# Side-chain mutations in a nanobody designed against a SPOR domain-containing protein

The target is a SPOR domain-containing protein from Longispora fulva, possibly a single domain of it: MTEIARFWNGRLDDAARAEVFIRRHPNGTFEVQATVAGKNRLVEHLTRQRAEALAAALTAGSGWRRVAPARLSR

The starting binder is a nanobody, numbered sequentially along its chain: QVQLVESGGGSVQAGGSLRLSCAASGNTDNIKYMGWFRQGPGKEREGVASILRVFGVTYYTDSVKGRFTISQDNAKNTIYLQMNSLKPEDTAMYFCAGLLSADTRGLLATDYNYWGRGTQVTVSS

The predicted pose of the binder on its target:
Amino acid sequence: MTEIARFWNGRLDDAARAEVFIRRHPNGTFEVQATVAGKNRLVEHLTRQRAEALAAALTAGSGWRRVAPARLSR
Amino acid sequence: QVQLVESGGGSVQAGGSLRLSCAASGNTDNIKYMGWFRQGPGKEREGVASILRVFGVTYYTDSVKGRFTISQDNAKNTIYLQMNSLKPEDTAMYFCAGLLSADTRGLLATDYNYWGRGTQVTVSS
Repeated sequence: MTEIARFWNGRLDDAARAEVFIRRHPNGTFEVQATVAGKNRLVEHLTRQRAEALAAALTAGSGWRRVAPARLSR
Repeated sequence: QVQLVESGGGSVQAGGSLRLSCAASGNTDNIKYMGWFRQGPGKEREGVASILRVFGVTYYTDSVKGRFTISQDNAKNTIYLQMNSLKPEDTAMYFCAGLLSADTRGLLATDYNYWGRGTQVTVSS
């Protein structure tokens, strides 16, 4: 499973911090995770196009920036 | 087995407001979207609003943007449609629906797996 995108809302304090991730699974499907104040929520079984659109919707607010994805794991 | 039950329909004058509710029961864990659809006299059933339950992301058909708001209460397994500034063109049978896939915007009726019986909304001029 490969993280292909990561977004951060620019907030440093734990209560306001949020991140969004796009990950590719070995079977070619995608997932989107949102982490808000340490709580994870996840939607799976997406096409790439749908995952990117969903991440864009989640990160439309001010302060969101795309950051480097995590190092690939094997 | 999923059951969807709509309520809150009725008659109102143009410019008025109504709030629809849809309570879901049964095995609802796999439902990714819930949505509102409507069918007017002589028309095809059309998408009105949808909500992706996990994230709360919403979509609306253009004709209702700014007037209608879909929302959810996960503790009650219920969605709502707040309808403001109603027009005679909004007159229709309104249906609640449930969709098992997140790989869409949830506004196409043909994608939906579960349907309620509908509640009538009538807007007089």

All structures and outcomes described here are computed predictions, and none has been confirmed by experiment.

(1) The first mutant changes the binder's tyrosine 33 to leucine and is predicted to bind better than the starting design. Tyr33, in CDR1, forms a hydrogen bond with the target's Arg50, whereas Leu33 has no lasting contact with the target. That hydrogen bond is evidently dispensable, although the contacts do not explain why the exchange helps. This mutant becomes the incumbent, the best design so far and the basis for further mutations.

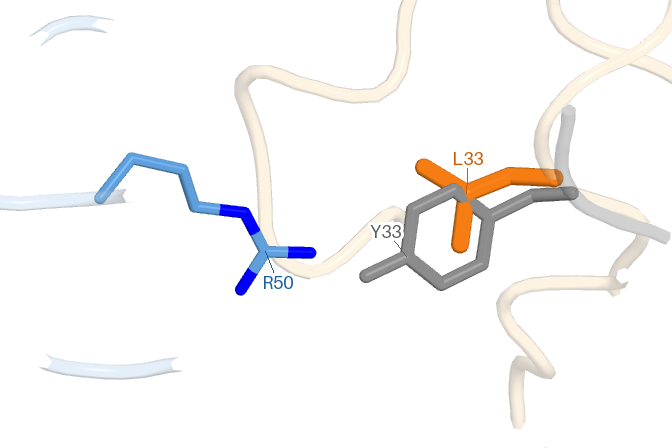
Tyrosine 33 to leucine beside the target's Arg50, with the old side chain in gray, the new one in orange and target residues in blue. The close-ups each come from a single predicted structure, whose polar contacts are dashed; some don't hold up in repeat predictions, and the text doesn't count them.

(2) Mutating the binder's threonine 104 to serine leaves predicted binding about the same. This CDR3 residue forms a hydrogen bond to the target's Arg50 through its backbone, and serine preserves it. The methyl group that distinguishes threonine from serine therefore seems to contribute little. The incumbent keeps Thr104.

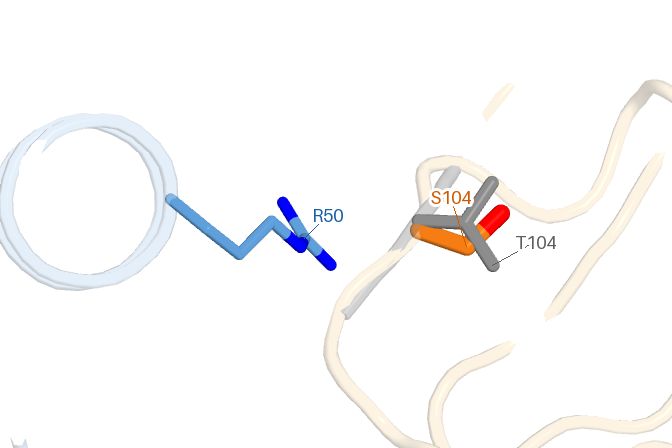
Threonine 104 to serine, shown with the target's Arg50.

(3) With aspartate 103 changed to glutamate in CDR3, the nanobody is predicted to bind more weakly. Asp103 lies against the target's Leu46, Thr47 and Arg50, and forms hydrogen bonds with both the backbone and the side chain of Thr47. Glu103 loses these bonds and only grazes the target's His45, Leu46 and Arg50. The charge is the same, so the likely difficulty is that, in this setting, the extra methylene places the carboxylate poorly. The mutation is not retained.

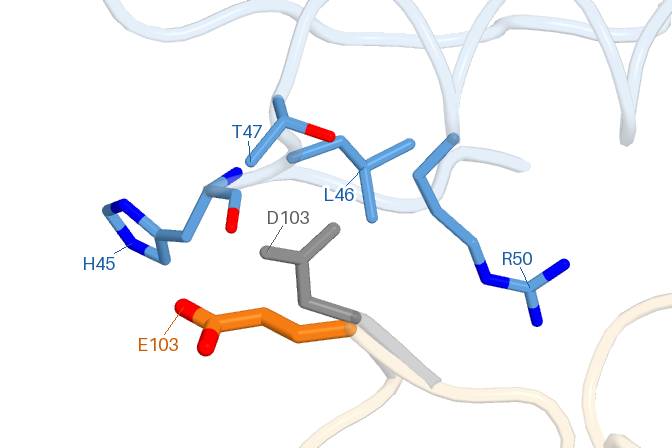
Aspartate 103 to glutamate among the target's His45, Leu46, Thr47 and Arg50.

(4) A mutant combining valine 54 to aspartate, alanine 102 to isoleucine and threonine 104 to tyrosine is predicted to bind far worse. In the incumbent, Val54 of CDR2 rests on the target's strand residues Arg41 and Val43, while Ala102 and Thr104 of CDR3 bond to the target's Arg50 through their backbones. The mutant yields no reliable model of the complex. A charge beside the target's Val43 could be costly, as could added bulk in CDR3, but the effects cannot be separated. All three mutations are discarded.

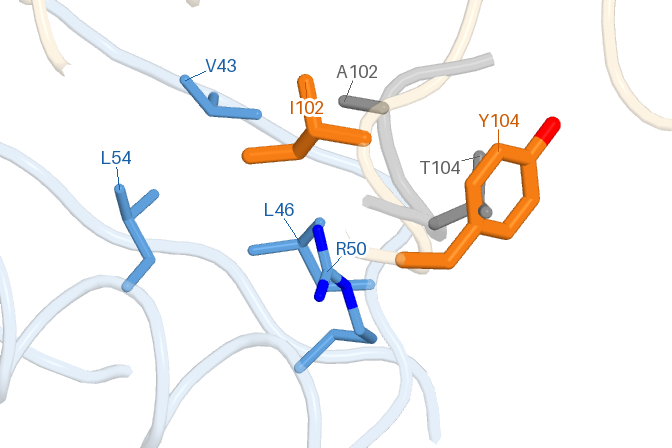
Alanine 102 to isoleucine and threonine 104 to tyrosine, with the target's Val43, Leu46, Arg50 and Leu54.

(5) Changing the binder's alanine 102 to tyrosine gives a mutant that is predicted to bind much more weakly. The backbone hydrogen bond from Ala102 to the target's Arg50 requires no particular side chain, but it does require the loop to approach closely. An aromatic ring plausibly prevents that approach, though the mutant's placement is too uncertain to demonstrate a clash. Ala102 stays.

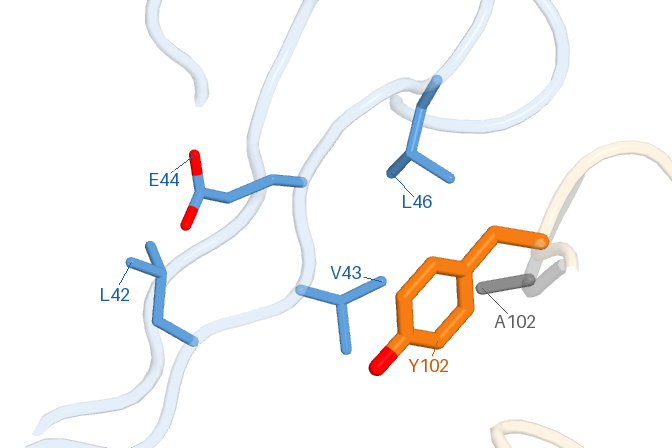
Alanine 102 to tyrosine, overlaid on the incumbent's pose near the target's Leu42, Val43, Glu44 and Leu46.

(6) Valine 54 to phenylalanine, threonine 104 to proline and alanine 109 to serine together produce a nanobody that is predicted to bind far worse. No dependable arrangement of the two chains emerges. Phenylalanine may be too large for the place the binder's Val54 occupies against the target's Arg41 and Val43, and proline may distort the CDR3 backbone that bonds to the target's Arg50. Ala109, also in CDR3, has no persistent target contact to lose. No single mutation can be blamed, and the incumbent stands.

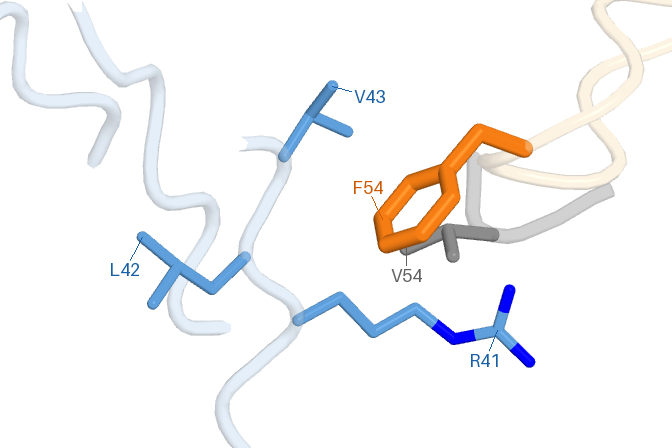
Valine 54 to phenylalanine, shown with the target's Arg41, Leu42 and Val43.

(7) The mutant that takes the binder's valine 57 to leucine is predicted to bind more tightly. Val57, in CDR2, touches Leu54, Ala57 and Leu58, a nonpolar patch on a target helix. Leucine keeps the contacts with the target's Ala57 and Leu58 but gives up the one with its Leu54. The gain may therefore reflect a better fit, with the longer aliphatic side chain covering its part of the helix more snugly. The new incumbent carries Leu33 and Leu57.

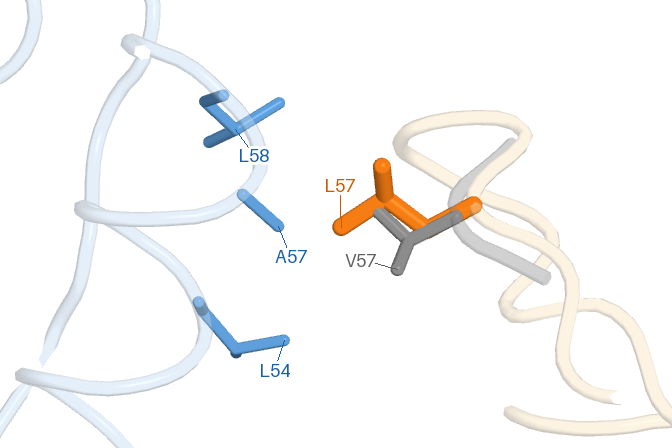
Valine 57 to leucine against the target's Leu54, Ala57 and Leu58.

(8) When the binder's aspartate 103 is changed to valine, the design is predicted to bind much worse. Valine has no side-chain oxygen with which to reproduce the hydrogen bonds from Asp103 to the target's Thr47, and no negative charge to complement the nearby Arg50. The complex can no longer be modelled with confidence, which suggests that this polar attachment helps to locate the whole nanobody. The mutation is dropped.

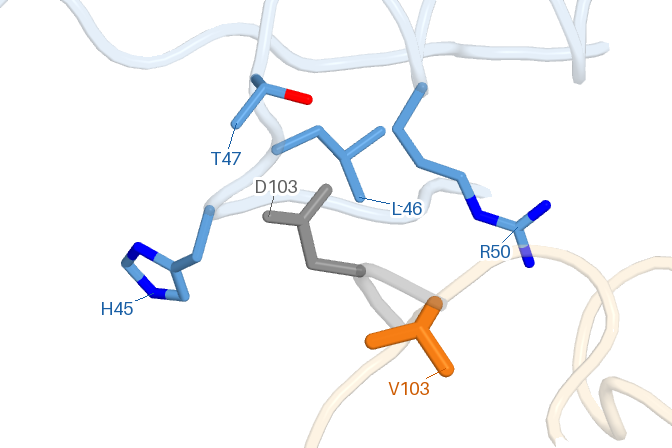
Aspartate 103 to valine, superimposed on the incumbent's pose with the target's His45, Leu46, Thr47 and Arg50.

(9) Threonine 104 to serine, now made in the nanobody carrying Leu57, is predicted to bind about as well as the incumbent. The backbone hydrogen bond to the target's Arg50 again survives. The binder's Ala102 also comes to rest on the target's Val43, but this added contact brings no clear benefit. Either small hydroxyl-bearing residue appears adequate at position 104, and the incumbent is unchanged.

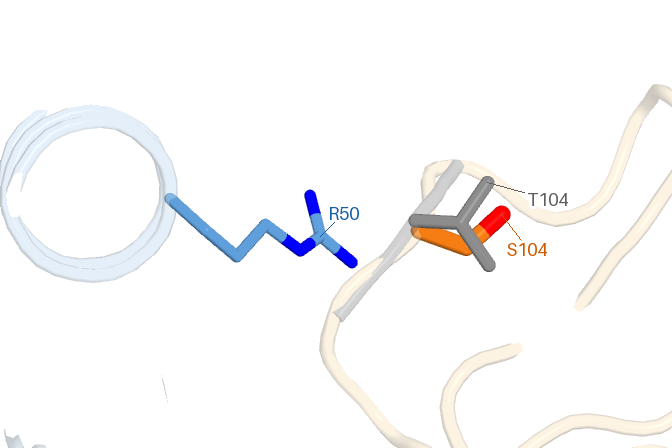
Threonine 104 to serine in the Leu57 design, beside the target's Arg50.

(10) A CDR2 mutant with phenylalanine 55 to leucine, leucine 57 to proline and tyrosine 59 to leucine is predicted to bind far more weakly. In the incumbent, Phe55 reaches across the target's strand residues Val32, Ala34, Arg41, Leu42 and Val43 to the helical Leu58. The binder's Leu57 covers the adjoining helix surface, and its Tyr59 forms a hydrogen bond with the target's Arg50. The mutant has no trustworthy pose. A smaller side chain at 55 or a backbone constrained by proline could each undermine the packing, but the individual costs are unknown. None of the three is kept.

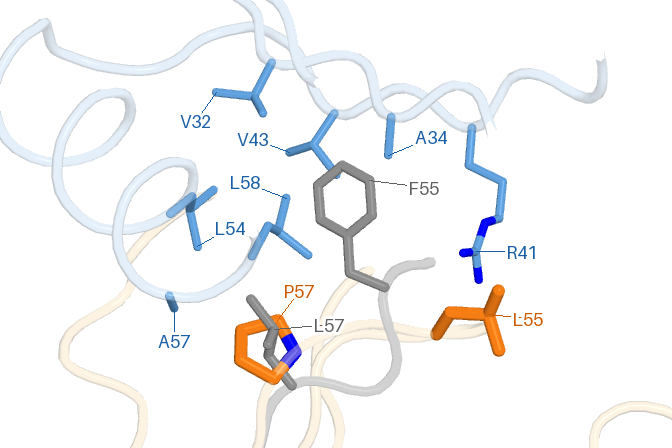
Phenylalanine 55 to leucine and leucine 57 to proline, placed on the incumbent's pose with the target's Val32, Ala34, Arg41, Val43, Leu54, Ala57 and Leu58.

(11) After mutation of leucine 57 to glycine, the nanobody is predicted to bind far worse. Glycine removes the side chain that covers the target's Ala57 and Leu58, and it also allows the CDR2 backbone more freedom. Either effect could account for the absence of a well-defined complex. Leu57 remains in the incumbent.

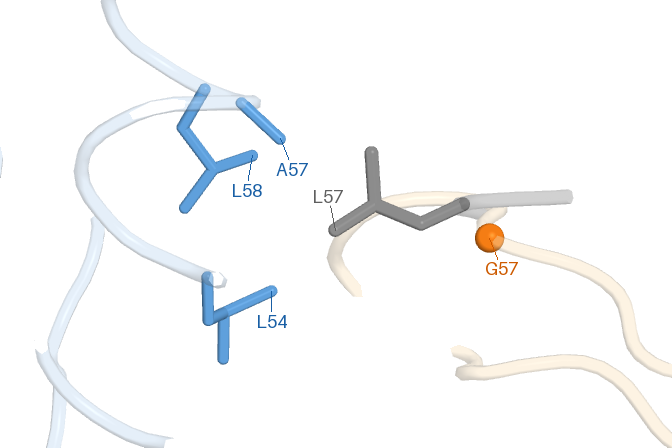
Leucine 57 to glycine, shown with the target's Leu54, Ala57 and Leu58.

(12) Aspartate 103 to glutamate, this time alongside Leu57 in the binder, is predicted to bind worse than the incumbent. Glu103 now touches the target's Thr47 and bonds to its backbone. However, it lacks aspartate's hydrogen bond to the Thr47 side chain, as well as the contacts with the target's Leu46 and Arg50. The longer side chain can evidently reach the site, but here it seems to engage it only in part. Asp103 is retained.

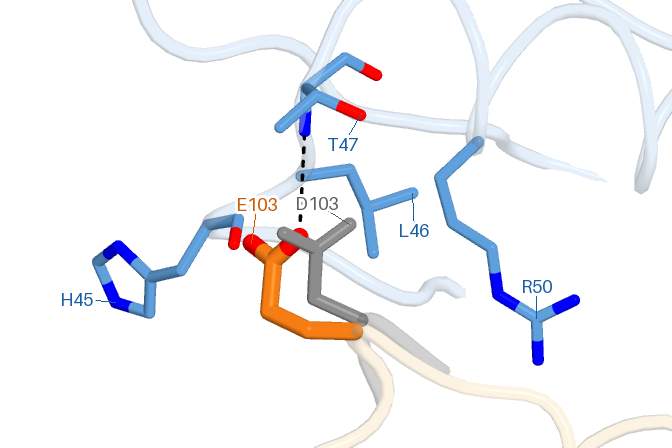
Aspartate 103 to glutamate in the Leu57 design, with the target's His45, Leu46, Thr47 and Arg50.

(13) The combination of leucine 57 to tyrosine, aspartate 103 to threonine and threonine 104 to valine is predicted to bind much more weakly. The nanobody finds no convincing position on the target. Tyrosine brings a large ring and a hydroxyl to the nonpolar patch at the target's Ala57 and Leu58, threonine removes the carboxylate that bonds to the target's Thr47, and valine removes a hydroxyl from CDR3. The lost carboxylate is a reasonable suspect, given the result with valine at 103, but it is not tested separately here. The mutant is set aside.

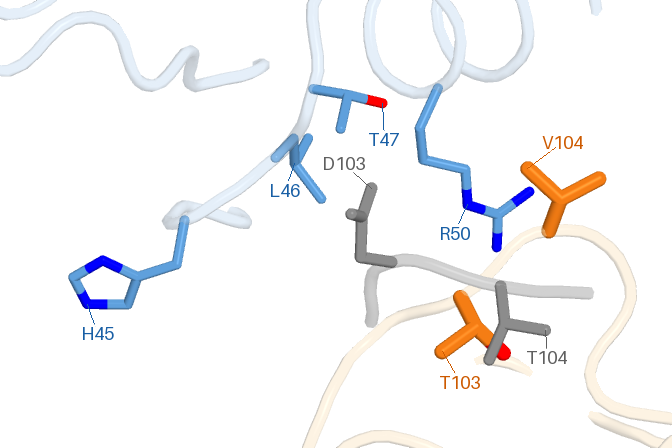
Aspartate 103 to threonine and threonine 104 to valine, overlaid on the incumbent's pose near the target's His45, Leu46, Thr47 and Arg50.

(14) With the binder's threonine 104 changed to tryptophan, the mutant is predicted to bind far worse. Threonine and serine both support the backbone hydrogen bond to the target's Arg50, whereas tryptophan leaves the complex without a reliable model. The probable constraint is size, since an indole ring would be hard to accommodate where the loop runs close to the target helix. The incumbent again keeps Thr104.

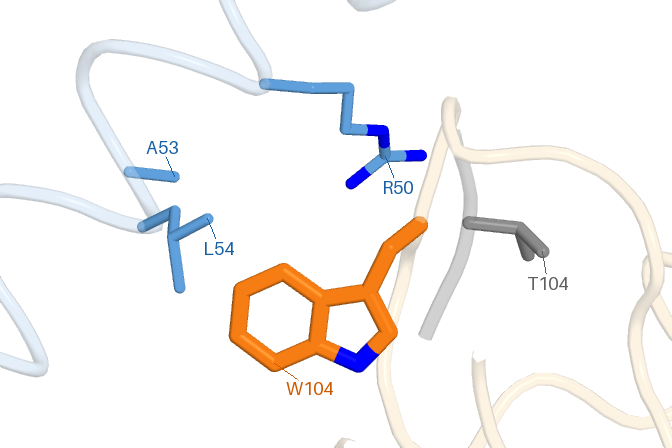
Threonine 104 to tryptophan beside the target's Arg50, Ala53 and Leu54.

(15) Mutating leucine 57 to serine gives a nanobody that is predicted to bind much worse. Serine is short and polar, a poor substitute for leucine against the target's Ala57 and Leu58, and the resulting pose is uncertain. Because serine lacks glycine's unusual flexibility and fares badly too, lost hydrophobic packing is the simpler explanation for both results. The mutation is not carried forward.

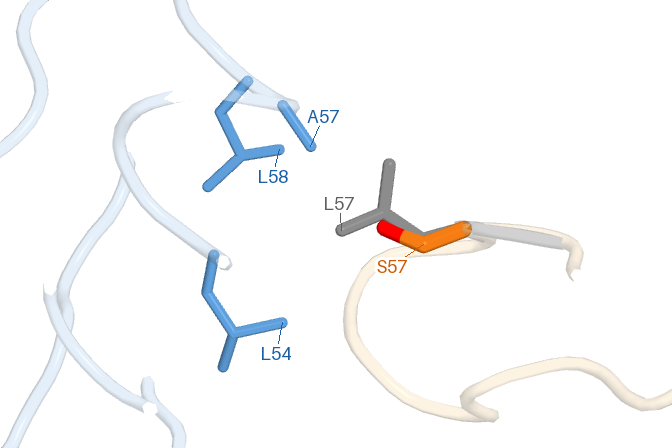
Leucine 57 to serine, superimposed on the incumbent's pose with the target's Leu54, Ala57 and Leu58.

(16) The mutant with leucine 52 changed to tyrosine is predicted to bind far more weakly. Leu52, in CDR2, meets the target's Leu54 in a contact between aliphatic side chains. Tyrosine is longer, more rigid and polar at its tip, and may not fit the same space, although no dependable structure is available to show this. Leu52 is kept.

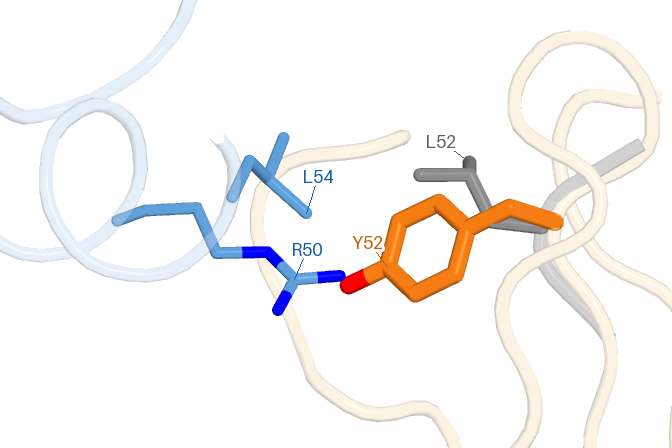
Leucine 52 to tyrosine, laid onto the incumbent's pose near the target's Arg50 and Leu54.

(17) Leucine 52 to proline, phenylalanine 55 to arginine and alanine 102 to glycine make a mutant that is predicted to bind far worse. Its position on the target is unresolved. Proline replaces the side chain that meets the target's Leu54, arginine brings positive charge to a largely hydrophobic surface bordered by the target's own Arg41, and glycine may loosen the CDR3 backbone that bonds to the target's Arg50. Any of these could be responsible, and all are rejected.

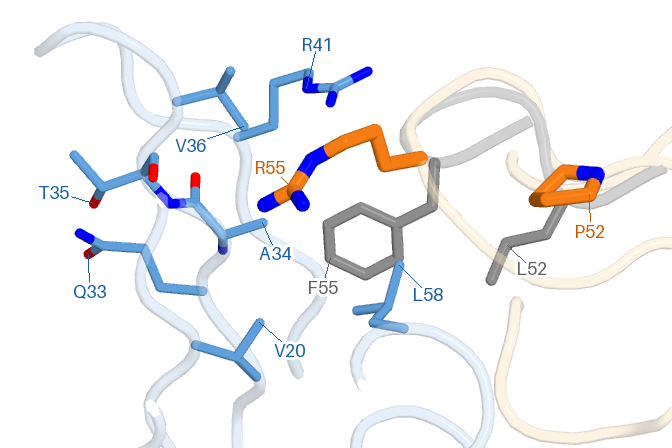
Phenylalanine 55 to arginine and leucine 52 to proline, placed on the incumbent's pose with the target's Val20, Gln33, Ala34, Thr35, Val36, Arg41 and Leu58.

(18) A mutant joining tyrosine 59 to glutamate, aspartate 103 to glutamate and threonine 104 to serine is predicted to bind more tightly. At binder position 59, the hydrogen bond to the target's Arg50 disappears, and glutamate makes no stable contact in its place. Glu103 now bonds to both the backbone and the side chain of the target's Thr47, lies against Thr47 and Arg50, and adds a hydrogen bond to Arg50 from its own backbone. Ser104 keeps its backbone bond to that arginine. Made singly, the mutation at 103 is unfavorable and that at 104 neutral, while glutamate at 59 is never tested alone, so the gain must be assigned to the combination. One possibility is that the accompanying mutations let CDR3 settle where the longer carboxylate fits. All three enter the incumbent.

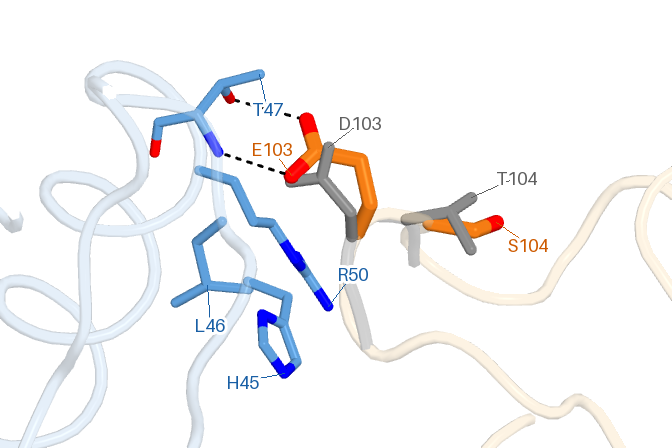
Aspartate 103 to glutamate and threonine 104 to serine, with the target's His45, Leu46, Thr47 and Arg50.

This last incumbent is the best design overall. It differs from the start at Leu33, Leu57, Glu59, Glu103 and Ser104, is predicted to bind far better, and has a confidently modelled interface. Its sequence is: QVQLVESGGGSVQAGGSLRLSCAASGNTDNIKLMGWFRQGPGKEREGVASILRVFGLTEYTDSVKGRFTISQDNAKNTIYLQMNSLKPEDTAMYFCAGLLSAESRGLLATDYNYWGRGTQVTVSS

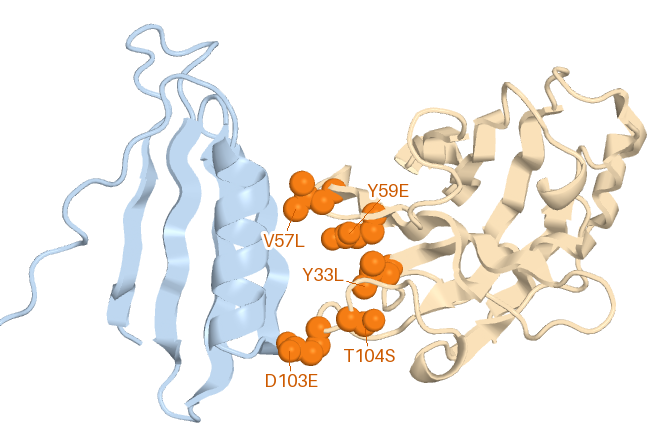
The whole final complex, with the target in pale blue, the binder in pale orange and the side chains that differ from the start as orange spheres.

The predictions favor a binder that covers the target's hydrophobic surface with CDR2. The aromatic Phe55 has the broadest reach, spanning the target's Val32, Ala34, Arg41, Leu42, Val43 and Leu58. The binder's Val54 rests on the target's Arg41 and Val43 and, in the final design, bonds to Arg41 through its backbone. Positions 54 and 55 are mutated only in combinations, so the case for keeping them rests mainly on their contacts. Medium-sized aliphatic side chains are favored on the helix, with leucine at binder position 52 against the target's Leu54, and leucine ahead of valine at binder position 57 against the target's Ala57 and Leu58.

In CDR3, the predictions favor a carboxylate at position 103 that engages both the backbone and the side chain of the target's Thr47. Aspartate does so from the outset, while glutamate does so only in the company of Glu59 and Ser104. Small neighbors, alanine at 102 and serine or threonine at 104, appear to let the loop's backbone reach the target's Arg50, and the hydrogen bonds from the binder's Tyr33 and Tyr59 to that arginine can be given up. The choices to avoid, on these predictions, are large aromatic residues at binder positions 52, 102 and 104, glycine or serine at 57, and a nonpolar residue such as valine at 103.